Researcher: The surface this nanobody covers is a patch of helices and loops on a phage XkdN-like protein, mixing prolines, aromatic rings and acidic side chains.

The target sequence is MNKMSLEDFIKKGLEKSEGIRKEADIEIEGYGPITFIRPTEDNILEYLDAQANAIKMNKNEEIIGTDYKLLANASKEFIYFSCPFLQNPELHKAWGIKDPLDAPVKAFGVENLAGIAKKIKEAFGDGKKTKEKLKN

The starting nanobody is EVQLVESGGGLVQAGGSLRLSCAASGFTSSVIQVTWYRQAPGKEREWVAAININDILFYADSVKGRFTISRDNSKNTVYLQMNSLKPEDTAVYYCNVQTYRRRSKPKWYWGQGTQVTVSS

Co-folded model of the target and the binder:
Amino acid sequence: MNKMSLEDFIKKGLEKSEGIRKEADIEIEGYGPITFIRPTEDNILEYLDAQANAIKMNKNEEIIGTDYKLLANASKEFIYFSCPFLQNPELHKAWGIKDPLDAPVKAFGVENLAGIAKKIKEAFGDGKKTKEKLKN
Amino acid sequence: EVQLVESGGGLVQAGGSLRLSCAASGFTSSVIQVTWYRQAPGKEREWVAAININDILFYADSVKGRFTISRDNSKNTVYLQMNSLKPEDTAVYYCNVQTYRRRSKPKWYWGQGTQVTVSS
Repeated sequence: MNKMSLEDFIKKGLEKSEGIRKEADIEIEGYGPITFIRPTEDNILEYLDAQANAIKMNKNEEIIGTDYKLLANASKEFIYFSCPFLQNPELHKAWGIKDPLDAPVKAFGVENLAGIAKKIKEAFGDGKKTKEKLKN
Repeated sequence: EVQLVESGGGLVQAGGSLRLSCAASGFTSSVIQVTWYRQAPGKEREWVAAININDILFYADSVKGRFTISRDNSKNTVYLQMNSLKPEDTAVYYCNVQTYRRRSKPKWYWGQGTQVTVSS
């Protein structure tokens, strides 16, 4: 068995990049399937950082709670940038939205944002180094 | 200092074309969406076309198939190609830029506008 050559590594990397899922239809309660686009790597990392920072721990590193405000805010940003419907000016006009980042809250409710963000992350985790295990 | 400069407006016959430009400079935050608005005399300002950071395009129904929005990142400029112009397209056209910086609220910036007049 031969070791991976640089040329083969480059080819496999390009093939992986071309085969990556760029859009997904995700079933959203109350709406049915909605199209989302793959989050940027920066948006994914920002969301994961917010999840980690939302965990409240005591001095013995025991989990004692969750900063739900931090998690909800990060979730609405993550959803907004992954959902073209929420970025559409016609939606903002129809719903009287002045701050576009209010669109995910108006669409889904603040209490549902974290669950939807999780669905988006899971939909785009296929065939890549998944952060689902870290999130769980 | 943030600056937005619209250009390309003018007088054109119905059926003609114009290309508007929105040149942006001085931004320290990421531009996440550029939206063209227009306002005719006595009417409310209405959105026309938008392009987001992922190059997803949005068009109002009244301009679909006639207007095309595009971006040239090397010039920090967004264009609105307006074809098959109608007298009802007569308005002042404004460029709106939405920016985002982490852990801050989005901000909106408006240009001064450029007049488009379509004669019968």

With residues numbered sequentially along each chain, how do the two meet?

Modeller: The binder's CDR2 and framework W47 cover the target's stretch from P84 to E90. CDR1 meets target F81 and Q87, while CDR3 spans an acidic patch and the loop around target P100. Every structure and outcome here comes from computational prediction, not measurement.

Researcher: In the binder's CDR2, F58 rests against target P84, Q87, N88 and P89. Characterise the effect of F58L on binding.

Modeller: Very unfavourable: predicted binding suffers badly, and the candidate has no reliable pose. Leucine is still hydrophobic, but probably cannot replace the ring's broad, flat face.

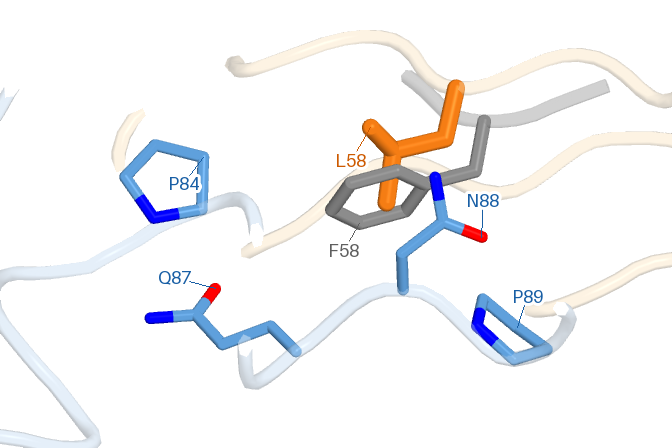
F58L beside target P84, Q87, N88 and P89, with the old side chain gray, the new one orange and target residues blue. Dashes in these pictures mark polar contacts in a single prediction; the discussion ignores those that don't recur across predictions.

Researcher: Does F58V, replacing the same ring, retain less affinity than the incumbent, our best design so far?

Modeller: Yes, it is predicted to retain far less, so the starting design stays. Its placement is uncertain, and valine seems too short to span those four target residues.

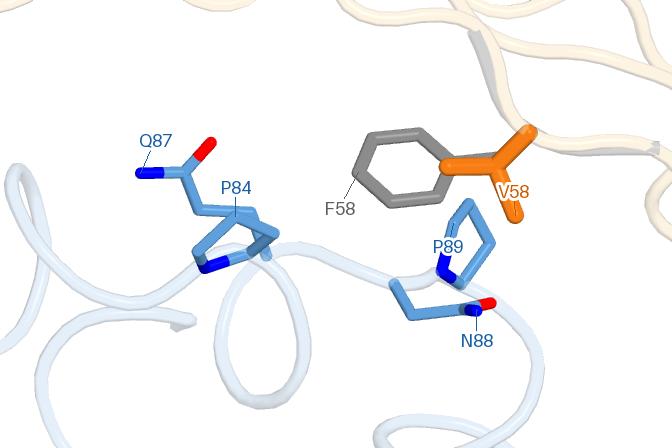
F58V laid onto the earlier design's pose, with target P84, Q87, N88 and P89.

Researcher: N54 in CDR2 leans on target I37. Would you expect N54V to help the binder engage?

Modeller: No, predicted engagement seems unaffected, and N54 stays. Valine only grazes target I37 and T40, so its hydrophobic surface apparently finds little use.

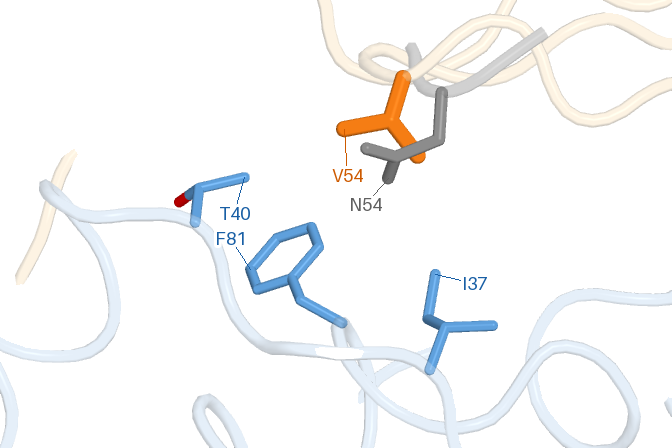
N54V with target I37, T40 and F81.

Researcher: R102 in CDR3 forms salt bridges with target D42 and E46. Would you expect R102D to loosen the hold?

Modeller: No, the modelled hold is about unchanged, and the incumbent stays. Aspartate finds no steady partner and the pose shifts. Binder R101 gains a salt bridge to target E77 as binder Y100 loses its hydrogen bond there, so a neighbouring arginine may compensate for the reversed charge.

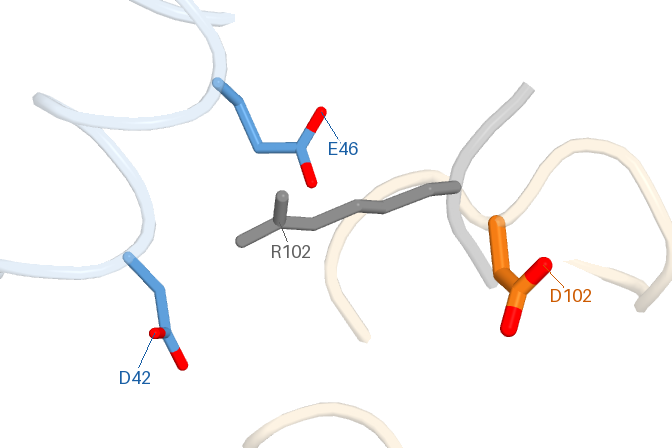
R102D with target D42 and E46.

Researcher: T35 in CDR1 just brushes target P89. Does T35W bind more tightly or more loosely than the incumbent?

Modeller: Far more loosely, by prediction, so it is dropped. No dependable pose emerges. Tryptophan may simply be too bulky for the space threonine occupies.

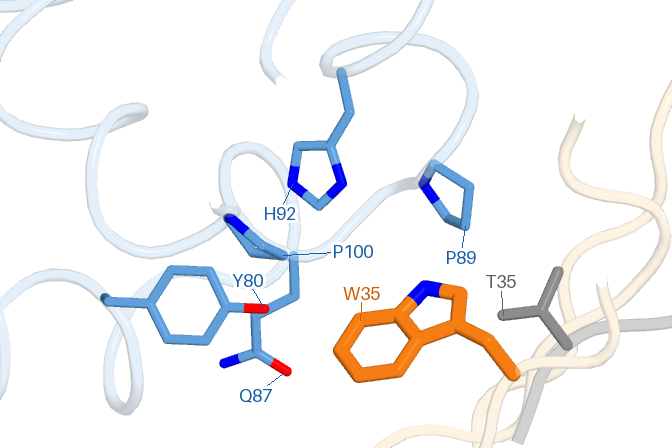
T35W with target Y80, Q87, P89, H92 and P100.

Researcher: Q33 in CDR1 hydrogen-bonds to the backbone of target Q87. Is binding better with Q33Y?

Modeller: No, it is computed to be worse, and Q33 stays. Tyrosine keeps that bond and lies against target Q87 and P89, but binder W47 loses its hydrogen bond to target E90. Fitting the ring in may disturb its neighbours.

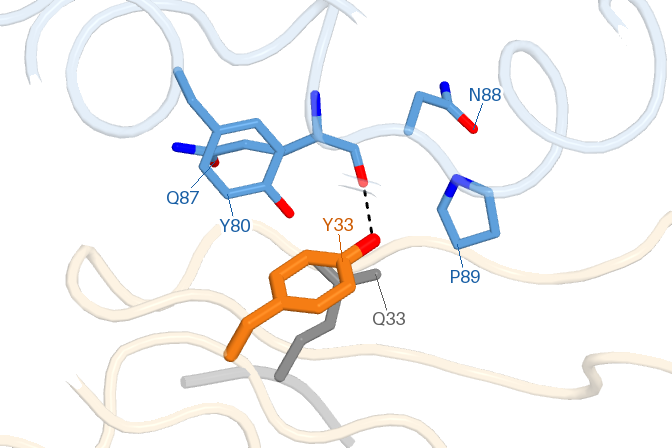
Q33Y with target Y80, Q87, N88 and P89.

Researcher: The binder's Q98, in CDR3, scarcely reaches target Y80 and P100. How would you characterise Q98K?

Modeller: Favourable: predicted binding improves, and this candidate becomes the incumbent. Lysine settles against target P100, and binder R102 gains a salt bridge to target E77, though binder W108 loses its packing against target D99. Lysine's long hydrocarbon stem plausibly suits the proline ring, and the new bridge may contribute.

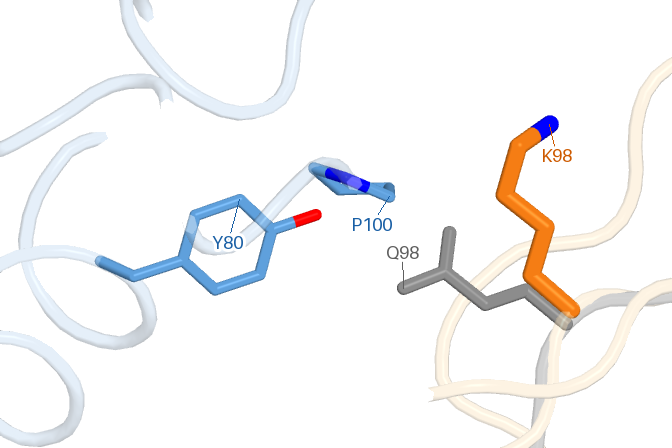
Q98K with target Y80 and P100.

Researcher: With Q98K carried forward, does Q33R, replacing the glutamine bonded to target Q87, retain less affinity?

Modeller: Yes, far less is expected, so it is discarded. There is no trustworthy pose to inspect. Since tyrosine also sets the design back, this site may have little room for anything larger than glutamine.

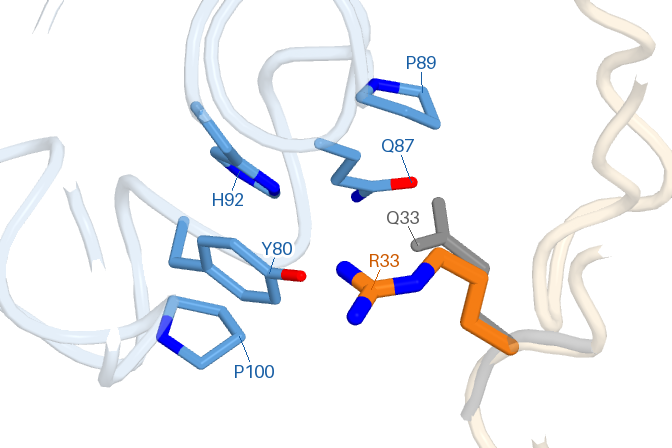
Q33R laid onto the earlier design's pose, with target Y80, Q87, P89, H92 and P100.

Researcher: In the incumbent, N54 only skims target I37, F81 and Q87. Should N54Y help engagement?

Modeller: No, it is predicted to hinder engagement, so N54 remains. Tyrosine does lie against target I37 and T40, and the contacts do not explain the loss.

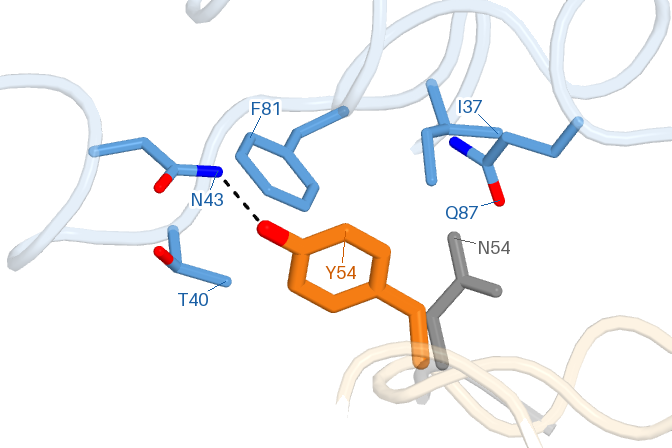
N54Y with target I37, T40, N43, F81 and Q87.

Researcher: Binder R102 now lies along target E46 and forms salt bridges with E46 and E77. Would R102L loosen the hold?

Modeller: Yes, the modelled hold loosens, and arginine stays. Leucine still touches target E46 but cannot form either bridge. That may be the cost, although aspartate is tolerated in the starting design, perhaps because binder R101 takes over there.

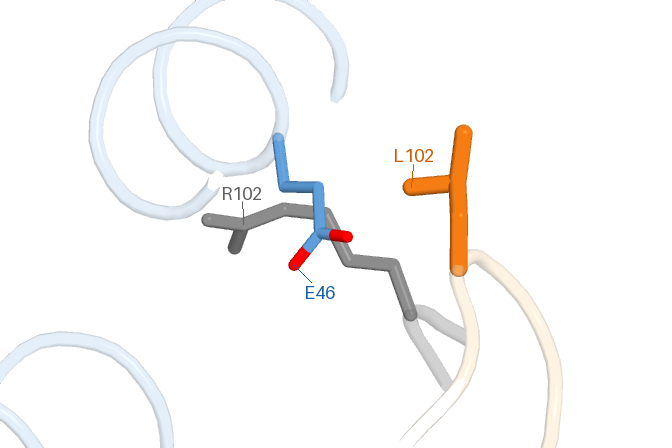
R102L with target E46, the old binder laid onto the new pose.

Researcher: Binder F58 still covers target P84, Q87, N88 and P89. Does F58Y bind more tightly or more loosely?

Modeller: More tightly, according to the prediction, making it the new incumbent. Tyrosine preserves all that packing and adds a hydrogen bond to the backbone of target P84. Its hydroxyl probably anchors a ring that already fits.

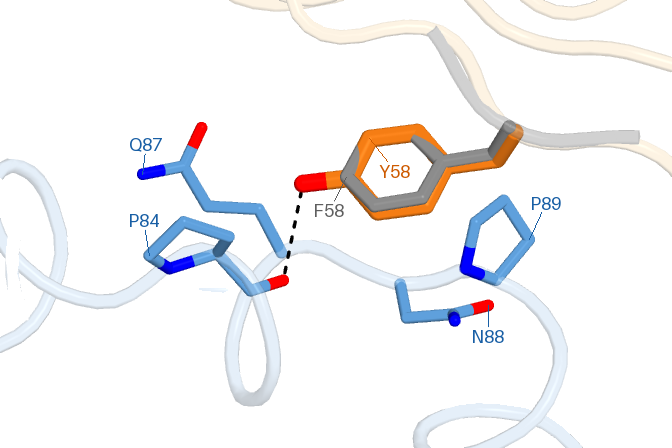
F58Y with target P84, Q87, N88 and P89.

Researcher: Is binding better with Y58K, which replaces that ring and its bond to target P84?

Modeller: No, predicted binding is much worse, and Y58 stays. The candidate cannot be placed with confidence. A flexible, charged chain is presumably a poor substitute for a ring against these prolines.

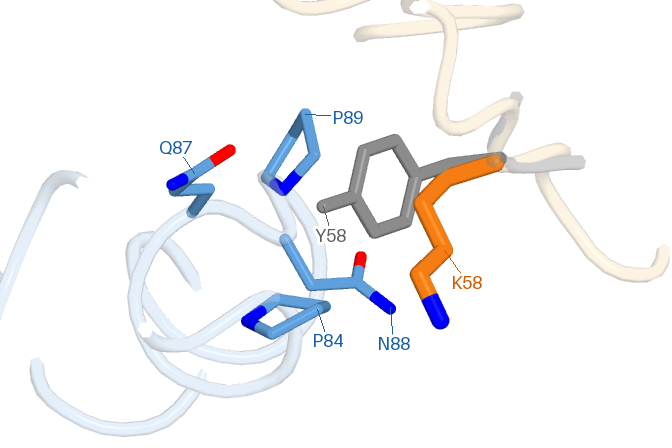
Y58K with target P84, Q87, N88 and P89.

Researcher: Characterise Y58E, which offers the same target patch an acid in place of tyrosine.

Modeller: Strongly unfavourable: computed binding falls sharply, so it is set aside. Glutamate hydrogen-bonds to target N88 and touches N88 and P89, but gives up P84 and Q87. Binder I53 gains packing on target F81 while binder Y100 loses it, and binder N52 loses its bond to target Q87. The new contacts apparently cannot make up for the ring.

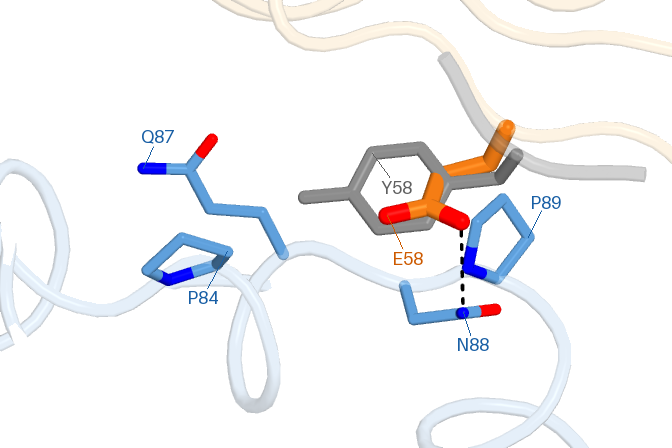
Y58E with target P84, Q87, N88 and P89.

Researcher: Does Y58Q, swapping that tyrosine for a neutral amide, retain less affinity than the incumbent?

Modeller: Yes, less is predicted, and tyrosine stays. Glutamine keeps the bond to the target's P84 backbone, but packs against only N88 and P89. Binder I53 again meets target F81, while binder N52 loses its bond to target Q87 and binder R102 its packing against target E46. The backbone bond may soften the loss, but seems insufficient without the ring.

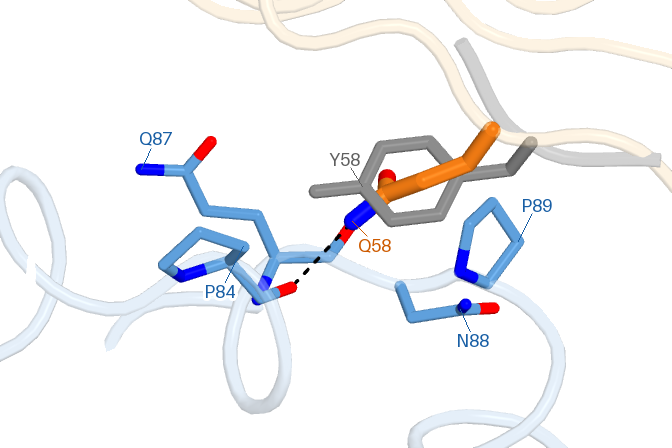
Y58Q with target P84, Q87, N88 and P89.

Researcher: Would you expect Y58V to help engage the patch that tyrosine covers, from target P84 to P89?

Modeller: No, it is expected to hinder engagement severely and is not kept. Valine again yields no convincing pose, which fits a need for an aromatic face here.

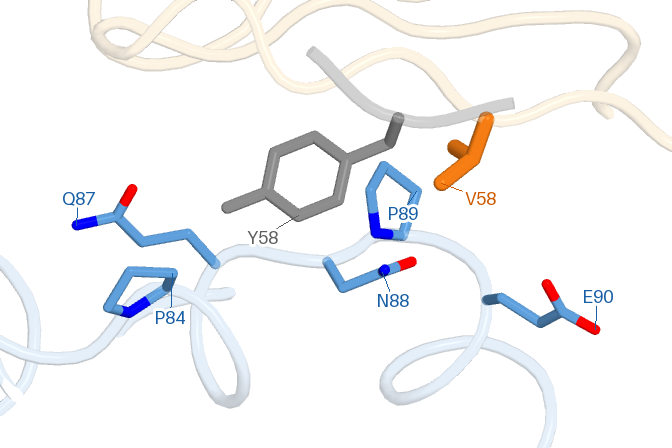
Y58V with target P84, Q87, N88, P89 and E90.

Researcher: I56 in CDR2 makes only glancing contact with target P84. Would I56V loosen the hold?

Modeller: No, the predicted hold is much the same, and I56 stays. Valine grazes P84 too, although binder W108 loses its packing against the target's K98. The missing methyl group probably contributes little.

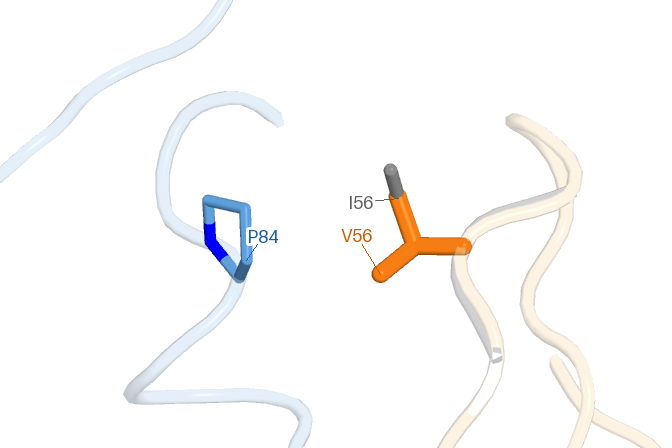
I56V with target P84.

Researcher: P106 in CDR3 sits against target D99 and L101. Does P106T bind more tightly or more loosely than the incumbent?

Modeller: More tightly, as modelled, and the edit is kept. Threonine hydrogen-bonds to target D99 through both backbone and side chain, and rests on target P100. Proline has neither a backbone NH nor a hydroxyl, which likely explains the gain. Elsewhere, target E77 gains packing from binder R102 and a backbone hydrogen bond from binder R103, while R102 loses its salt bridge to target E46.

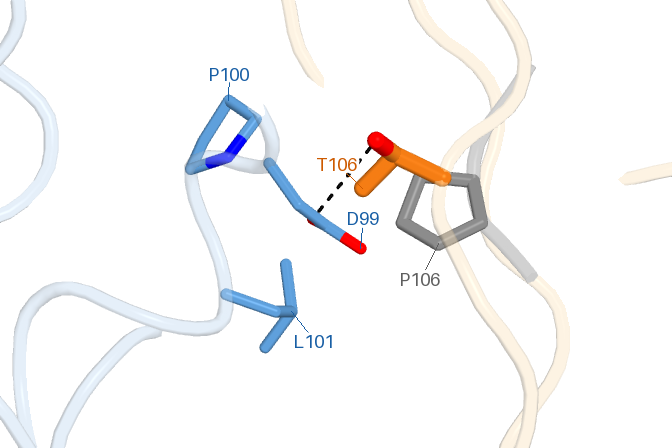
P106T with target D99, P100 and L101.

Researcher: Which design is best overall?

Modeller: Q98K+F58Y+P106T, which is predicted to bind far better than the start and has a confidently modelled interface.

Its sequence is EVQLVESGGGLVQAGGSLRLSCAASGFTSSVIQVTWYRQAPGKEREWVAAININDILYYADSVKGRFTISRDNSKNTVYLQMNSLKPEDTAVYYCNVKTYRRRSKTKWYWGQGTQVTVSS

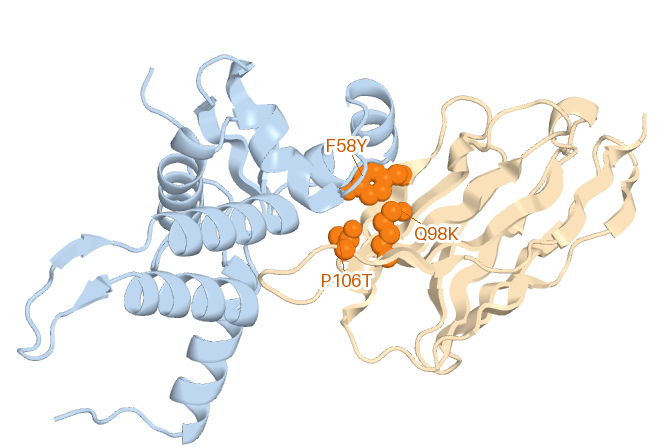
The whole final complex, with the target pale blue, the binder pale orange and the side chains changed by Q98K+F58Y+P106T as orange spheres.

Researcher: What does this target want from a binder?

Modeller: The predictions favour an aromatic ring at binder position 58, covering target P84, Q87, N88 and P89, preferably tyrosine for its bond to the target backbone. Around it, binder Q33 and N52 hydrogen-bond to target Q87, binder W47 covers target P89 and E90, and binder I32 and Y100 meet target F81.

In CDR3, they favour lysine at 98 against target P100, threonine at 106 bonding to target D99, and arginine facing the acidic patch around target E77, though a neighbour can apparently stand in for R102.

They argue against aliphatic, charged or amide side chains at binder position 58, tyrosine or arginine at 33, tryptophan at 35, tyrosine at 54 and leucine at 102. Valine at 54 or 56 makes little predicted difference.